The binder covers a patch in the C-terminal part of an HNH nuclease domain-containing protein from Alphaproteobacteria, where short strands, loops and neighbouring helices meet. All structures here, and every rise or fall in binding, come from prediction rather than experiment.

Target sequence: MGDTEAERAQKVRIGQDRFRVAVMDYWNRTCPFTGVVEPQLLRASHIIPWADCESDQERLNVHNGLLLSSLWDAAFDSGLVTFDDLGNAIASPSLGKSARLALALEKAPPLQLVDEQRSRLAWHRSEIWVAD

Starting nanobody (VHH): QVQLQESGGGLVEAGGSLRLSCLGSGLISDFIYTGWFRQAPGKEREFVASISNSGSKINYADSVKGRFTISRDNAKNTVYLQMSSLKPEDTAVYYCAGTLRRGPTVWGQGTQVTVSS

Modelled complex:
Amino acid sequence: MGDTEAERAQKVRIGQDRFRVAVMDYWNRTCPFTGVVEPQLLRASHIIPWADCESDQERLNVHNGLLLSSLWDAAFDSGLVTFDDLGNAIASPSLGKSARLALALEKAPPLQLVDEQRSRLAWHRSEIWVAD
Amino acid sequence: QVQLQESGGGLVEAGGSLRLSCLGSGLISDFIYTGWFRQAPGKEREFVASISNSGSKINYADSVKGRFTISRDNAKNTVYLQMSSLKPEDTAVYYCAGTLRRGPTVWGQGTQVTVSS
């Protein structure tokens, strides 16, 4: 018996909720760039997007997640910002001056990364980040 | 292709100082950031410090703030890490790394720093 569309949609929602809980705990419920702690303003960003993960284990892997305020999440998810192996934010050439200011990109501290996050961010730089 | 070579590591007493150098075989000004990482046995590599191409953006790990200073000298094609007030927990292999807008991060071979009590 296969899943209906409604059952498949519910499994995705449950998985996203579990991922969010894990990512919130991992990052101490705080955006590393803005210091925001309000859950309503925080997003659990997939480094490798949910749809591009090859397994449910990867989809739920906490090292495939960053905890970001809404604007940072949108910038990262859309490929307007990525991160290098040193944890520094790298802006797309397409990211305009007002967005760079709103993100406070000039003062963004480096992320504290482990190698599992670095490997996934290398994928993000290659496949998602808007280089031109 | 740029290669990075660290030097200046060694054995030093707690409270002492060392200056690490990171020399590039090509222009280090081609990196967006150059920085230092360290790795103690059995631990993950951890960020220590980074400096942007222009020198205008400098970051430190909390554990080294106020004790370590990163700097660059483009004329000598070198990035430095001045370490002072060294502690036994600073003992590690120190790696220099440079990042590019596109392409893999370039890592040096590492230099051992050992801080004795």

Residues are numbered sequentially along each chain, not by an antibody scheme. Every substitution is in the binder, and each candidate is built on and compared with the incumbent, the best design so far. The first incumbent is the starting nanobody, which has no reliable predicted placement on the target.

## Candidate 1

The substitutions are p.Ile32Thr and p.Tyr33Glu in CDR1 and p.Arg101Lys in CDR3, where no contacts can yet be assigned. The candidate comes out behind in the prediction. Its placement is also uncertain, so contacts cannot say why.

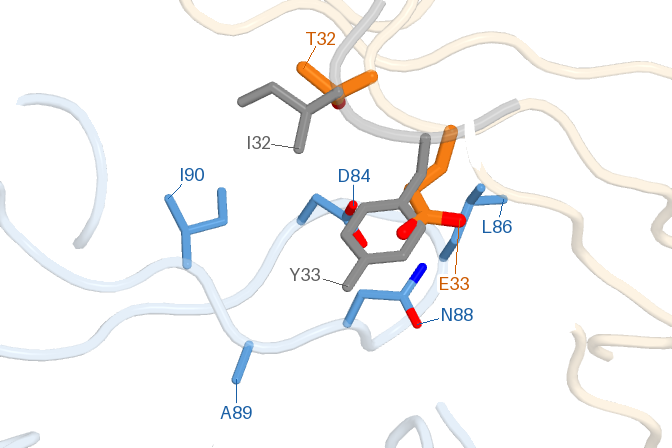
Substitutions p.Tyr33Glu and p.Ile32Thr, with old side chains gray, new ones orange and target residues, including Leu86, Asn88 and Ile90, blue. The close-ups each come from a single predicted structure, whose polar contacts are dashed; the discussion ignores those that don't recur across predictions.

## Candidate 2

In CDR2, p.Ser50Ile swaps a small hydroxyl side chain with no known partner for a branched hydrocarbon. Computed binding goes down, and the pose stays unresolved.

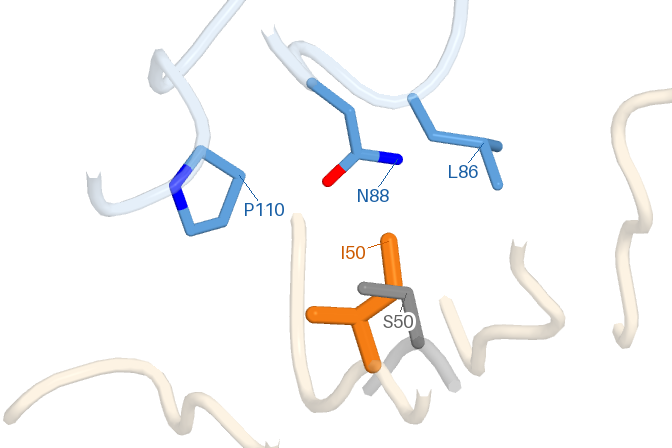
Substitution p.Ser50Ile with target Leu86, Asn88 and Pro110.

## Candidate 3

Here p.Tyr33Gln joins p.Arg102Phe and p.Thr105His in CDR3, all at positions without established contacts. The prediction puts the trio behind. No trustworthy pose emerges, and the blame cannot be divided.

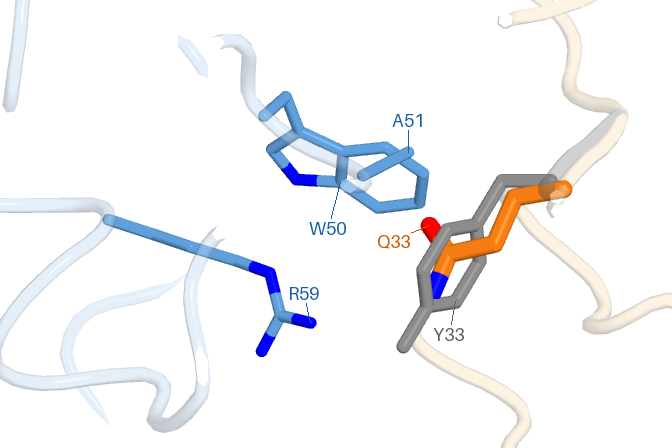
Substitution p.Tyr33Gln with target Trp50, Ala51 and Arg59, the old binder laid onto the new pose.

## Candidate 4

Now p.Tyr33Gln is paired with p.Lys57Tyr in CDR2; neither original residue has a defined partner. Computed binding falls, again without a dependable pose. Every candidate lacking binder Tyr33 has lost so far, though always with other changes present.

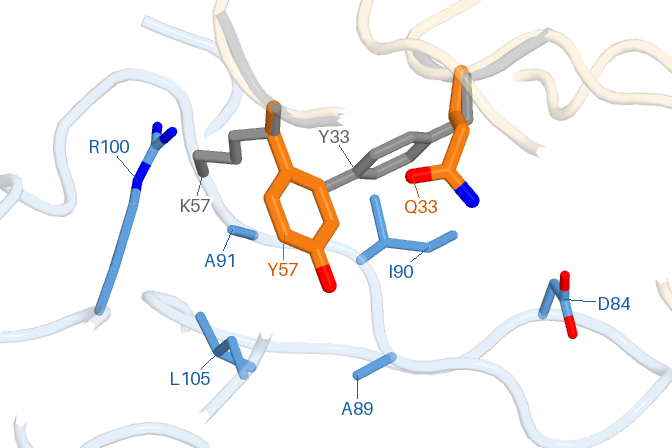
Substitutions p.Lys57Tyr and p.Tyr33Gln with target Asp84, Ile90 and Leu105, the old binder laid onto the new pose.

## Candidate 5

On its own, p.Arg101Gln removes a positive charge from CDR3, where the arginine has no assignable contact. This comes out ahead in the prediction and becomes the incumbent. A credible pose appears, with binder Gln101 against target Trp129. A shorter, neutral side chain may settle more easily beside that ring.

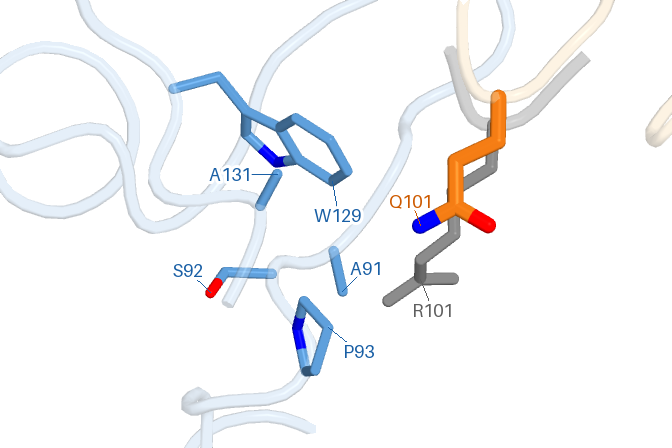
Substitution p.Arg101Gln with target Pro93, Trp129 and Ala131.

## Candidate 6

This candidate combines p.Gly35Pro, p.Ser50His and p.Thr105Asn. In the incumbent, Gly35 grazes target Leu86, Ser50 brushes target Leu86 and Asn88, and Thr105 lies against target Asp85 and hydrogen bonds to it. Computed binding drops sharply, and the pose becomes unreliable. Proline could distort the strand, histidine could crowd the interface, or asparagine could miss the hydrogen bond.

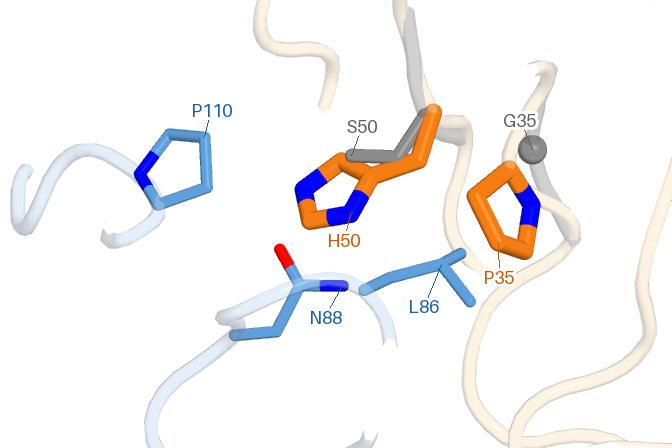
Substitutions p.Ser50His and p.Gly35Pro with target Leu86, Asn88 and Pro110, the variant laid onto the earlier design's pose.

## Candidate 7

Next, p.Ser50Ile is combined with p.Gly103Leu in CDR3. The serine lightly touches target Leu86 and Asn88, while the glycine has no persistent partner. The pair lands far behind in the prediction, with no clear placement. Both add bulk, but their effects are not separable here.

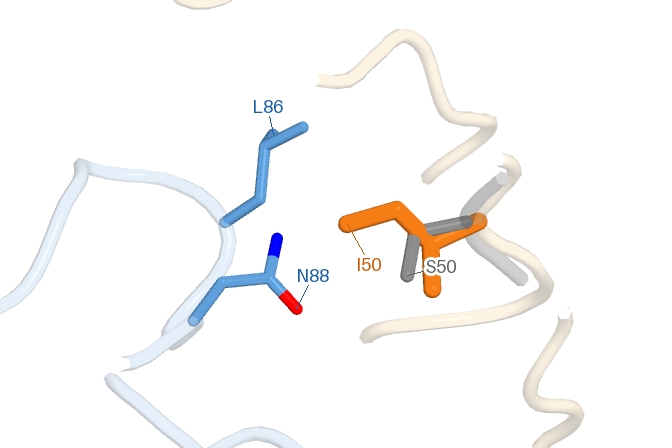
Substitution p.Ser50Ile with target Leu86 and Asn88.

## Candidate 8

With p.Tyr33Arg, a flexible cation replaces the ring that rests on target Asn88. Computed binding goes down steeply and the pose is no longer dependable. The tyrosine's flat face probably provides packing that arginine cannot reproduce.

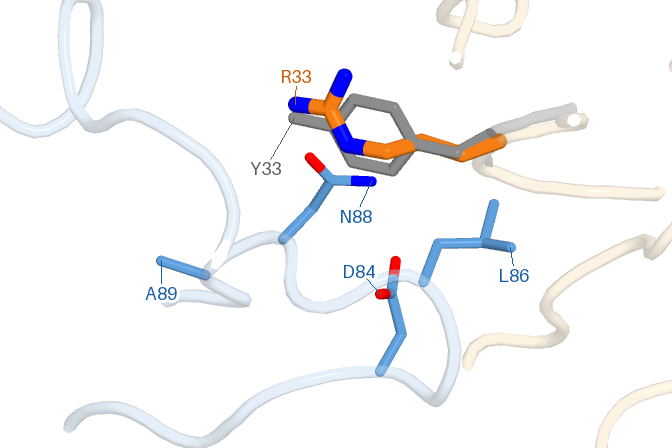
Substitution p.Tyr33Arg with target Asp84, Leu86 and Asn88.

## Candidate 9

The same ring over target Asn88 gives way to an aliphatic side chain in p.Tyr33Ile. This too comes out far behind in the prediction, without a settled pose. Hydrophobicity alone seems insufficient, which points to tyrosine's shape or hydroxyl.

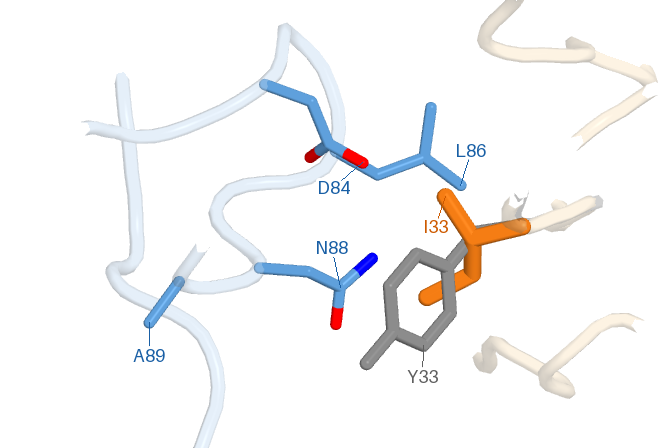
Substitution p.Tyr33Ile with target Asp84, Leu86 and Asn88, the variant laid onto the earlier design's pose.

## Candidate 10

Both p.Thr34Phe in CDR1 and p.Ala97Gln in CDR3 enlarge residues that just reach target Leu86. Computed binding suffers a large fall, and the placement turns uncertain. Either side chain might overfill the space around that leucine or disturb the nanobody's own packing.

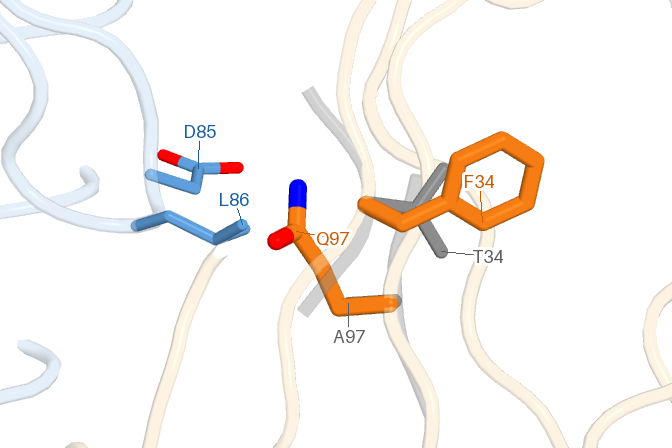
Substitutions p.Thr34Phe and p.Ala97Gln with target Asp85 and Leu86, the variant laid onto the earlier design's pose.

## Candidate 11

Here p.Gly103Leu stands alone, replacing a glycine with no lasting target contact. It falls behind in the prediction, and the pose loses definition. Perhaps this version of CDR3 needs glycine's flexibility, though contacts offer no evidence.

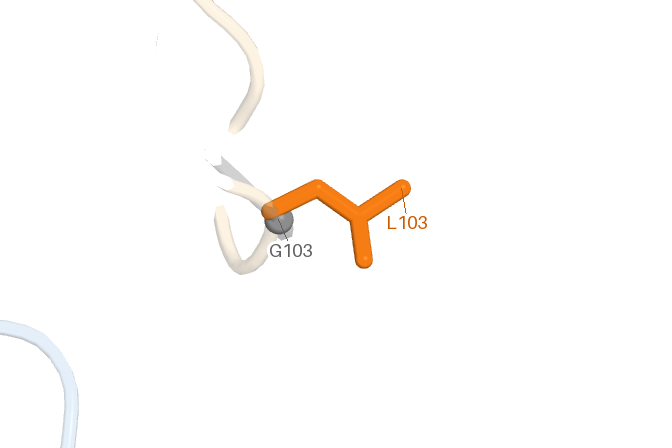
Substitution p.Gly103Leu, with no target residue close enough to draw.

## Candidate 12

Now p.Ser50Ile is tested alone on the current incumbent, whose serine skims target Leu86 and Asn88. Computed binding goes down, and no firm pose remains. Isoleucine may be too large here, or the hydroxyl may matter.

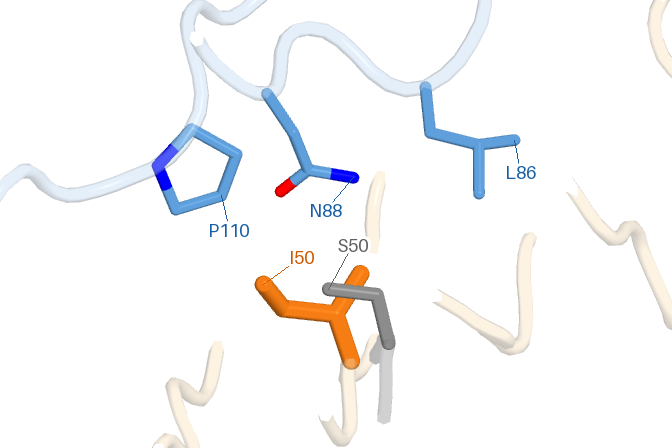
Substitution p.Ser50Ile with target Leu86, Asn88 and Pro110.

## Candidate 13

This time p.Ser50Ile accompanies p.Arg102Tyr and p.Thr105Ile. Besides the serine's light contacts, these positions supply a salt bridge from Arg102 to target Asp132 and a hydrogen bond from Thr105 to target Asp85. The prediction leaves the candidate far behind, with its placement in doubt. Losing both polar links plausibly compounds the cost of Ile50.

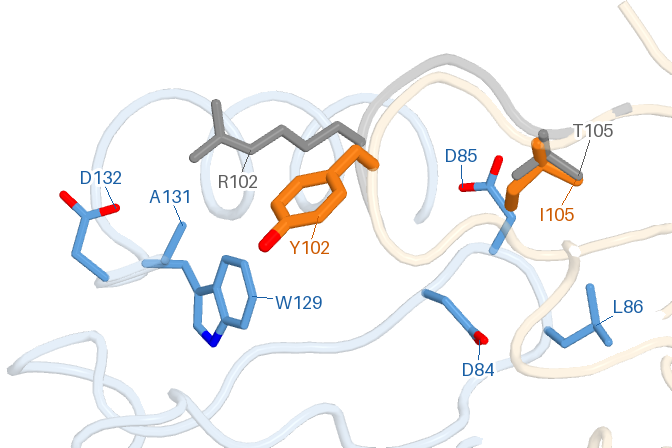
Substitutions p.Arg102Tyr and p.Thr105Ile with target Asp85, Trp129 and Asp132, the variant laid onto the earlier design's pose.

## Candidate 14

Two conservative substitutions, p.Ser50Thr and p.Arg102Lys, alter the serine beside target Leu86 and Asn88 and the arginine paired with target Asp132. Computed binding goes up, and both are carried forward. Binder Thr50 now sits against target Leu86, while Lys102 finds no regular partner, so the salt bridge appears dispensable. Threonine adds a methyl while keeping the hydroxyl and staying smaller than isoleucine. That may explain the gain, though neither change is isolated.

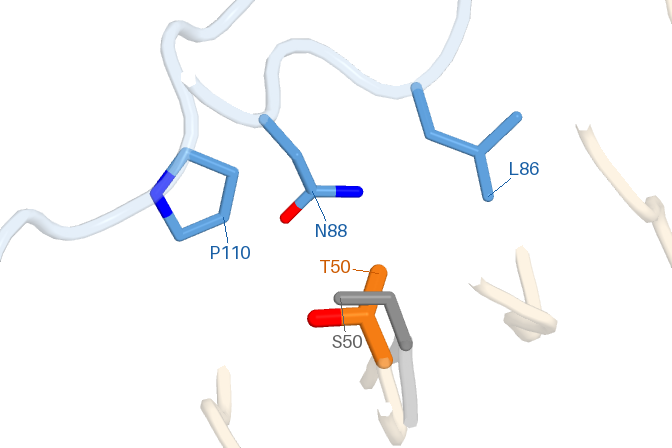
Substitution p.Ser50Thr with target Leu86, Asn88 and Pro110.

## Candidate 15

The substitutions are p.Thr34Leu, p.Asn53Asp and p.Pro104Asp. Thr34 only grazes target Leu86, and the other two make no consistent contact. Together they come out ahead in the prediction, giving a new incumbent.

Binder Leu34 still only grazes that leucine, and neither aspartate engages the target. Elsewhere, binder Ala97 closes onto target Leu86 as binder Thr99 leaves it, and the backbone of binder Gly103 hydrogen bonds to target Arg125. The benefit looks indirect, perhaps through a rearranged CDR3, and cannot be credited to one substitution.

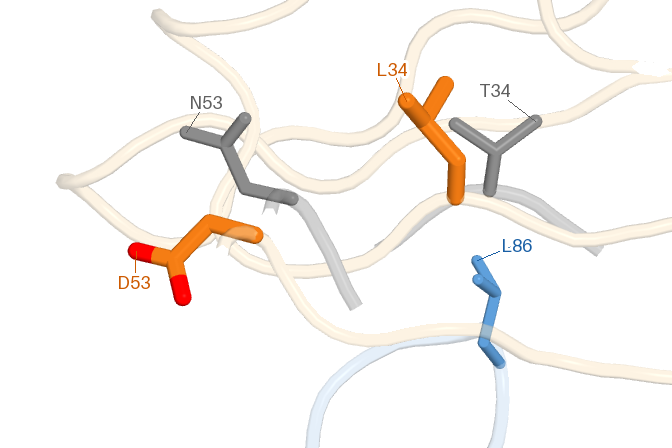
Substitutions p.Thr34Leu and p.Asn53Asp with target Leu86.

## Candidate 16

In CDR2, p.Asn59Ser shortens a residue lying against target Pro110. Computed binding is essentially unchanged, so the incumbent keeps Asn59. Serine reaches the same proline, suggesting that the amide is not needed.

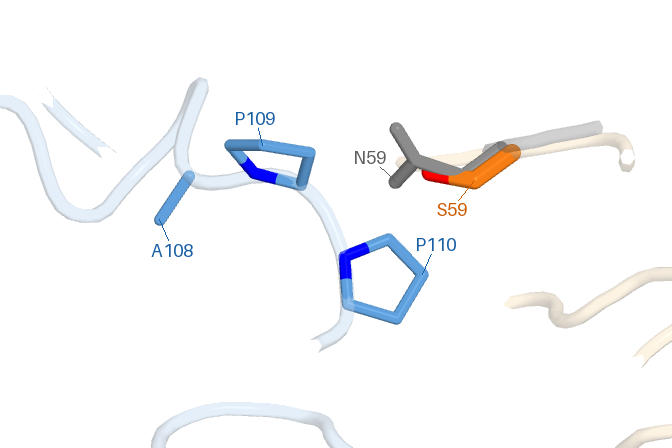
Substitution p.Asn59Ser with target Ala108, Pro109 and Pro110.

## Candidate 17

Here p.Gly103Leu returns, replacing a glycine whose backbone now hydrogen bonds to target Arg125. The candidate comes out ahead in the prediction and takes over as incumbent. Binder Leu103 nestles against target Ile90, Arg125 and Trp129, and binder Tyr33 also reaches target Ile90.

Burying leucine among these side chains probably outweighs the lost hydrogen bond. The same substitution lost in candidate 11, so the intervening changes, possibly the removal of binder Pro104, seem to have brought this patch within reach.

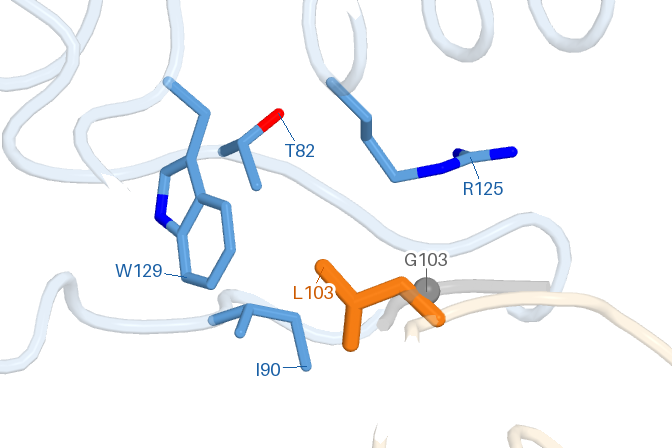
Substitution p.Gly103Leu with target Thr82, Ile90, Arg125 and Trp129.

## Candidate 18

Two reversions, p.Thr50Ser and p.Leu103Gly, come with p.Ser56Gly. Thr50 contacts target Leu86, Leu103 covers target Ile90, Arg125 and Trp129, and Ser56 has no stable partner. Computed binding goes down by a wide margin, so the incumbent stays.

Binder Ser50 merely brushes target Asn88 and Pro110, Gly56 stays unengaged, and Gly103 regains its backbone bond to target Arg125. Binder Ile32 meets target Ile90 in place of Tyr33, and binder Thr105 loses its hydrogen bond to target Asp85. Reduced packing at two sites is the likely cause, though Gly56 could contribute.

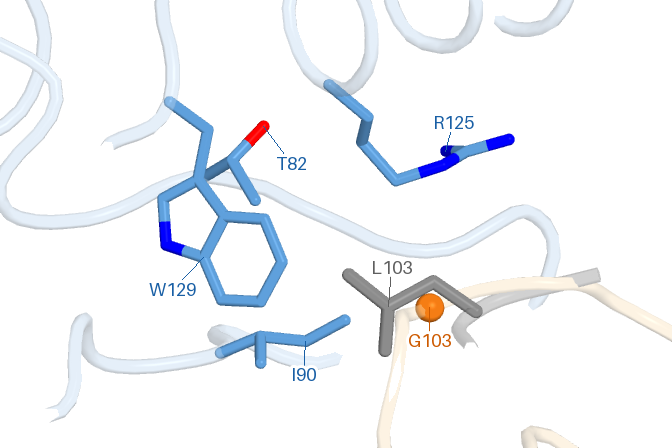
Substitution p.Leu103Gly with target Thr82, Ile90, Arg125 and Trp129.

## What this target wants

The best design is candidate 17, far ahead of the start in the prediction and with a confidently modelled interface. It carries p.Thr34Leu, p.Ser50Thr, p.Asn53Asp, p.Arg101Gln, p.Arg102Lys, p.Gly103Leu and p.Pro104Asp.

Its sequence: QVQLQESGGGLVEAGGSLRLSCLGSGLISDFIYLGWFRQAPGKEREFVATISDSGSKINYADSVKGRFTISRDNAKNTVYLQMSSLKPEDTAVYYCAGTLQKLDTVWGQGTQVTVSS

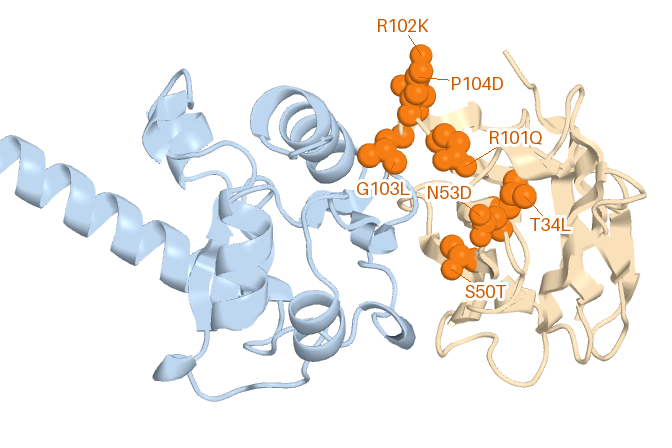
The final complex, with the target pale blue, the binder pale orange and side chains that differ from the start as orange spheres.

The predictions favor close packing around two hydrophobic sites. Target Leu86 is enclosed by binder Phe37, Thr50 and Ala97, with a small hydroxyl-bearing side chain preferred at 50. The patch of target Ile90, Arg125 and Trp129 takes a leucine at binder 103, but only with suitable surrounding residues. Between them, binder Tyr33 spans target Asn88 and Ile90, and no replacement tried does as well.

Polar contacts complete the modelled interface. Binder Thr99 and Thr105 hydrogen bond to target Asp84 and Asp85 respectively, and binder Lys57 to the backbone of target Leu105 and Ala108. Binder Phe47 and Asn59 cover target Pro110, with serine equally acceptable at 59. Binder Glu44 touches target Val114 but sits near the like-charged target Asp115, a possible weakness left untested.

The predictions prefer glutamine to arginine at binder 101, and argue against replacing Tyr33 or putting isoleucine at 50. More tentatively, because those changes came in groups, they disfavor giving up Thr105 or introducing Phe34, Pro35 or Gln97 near target Leu86.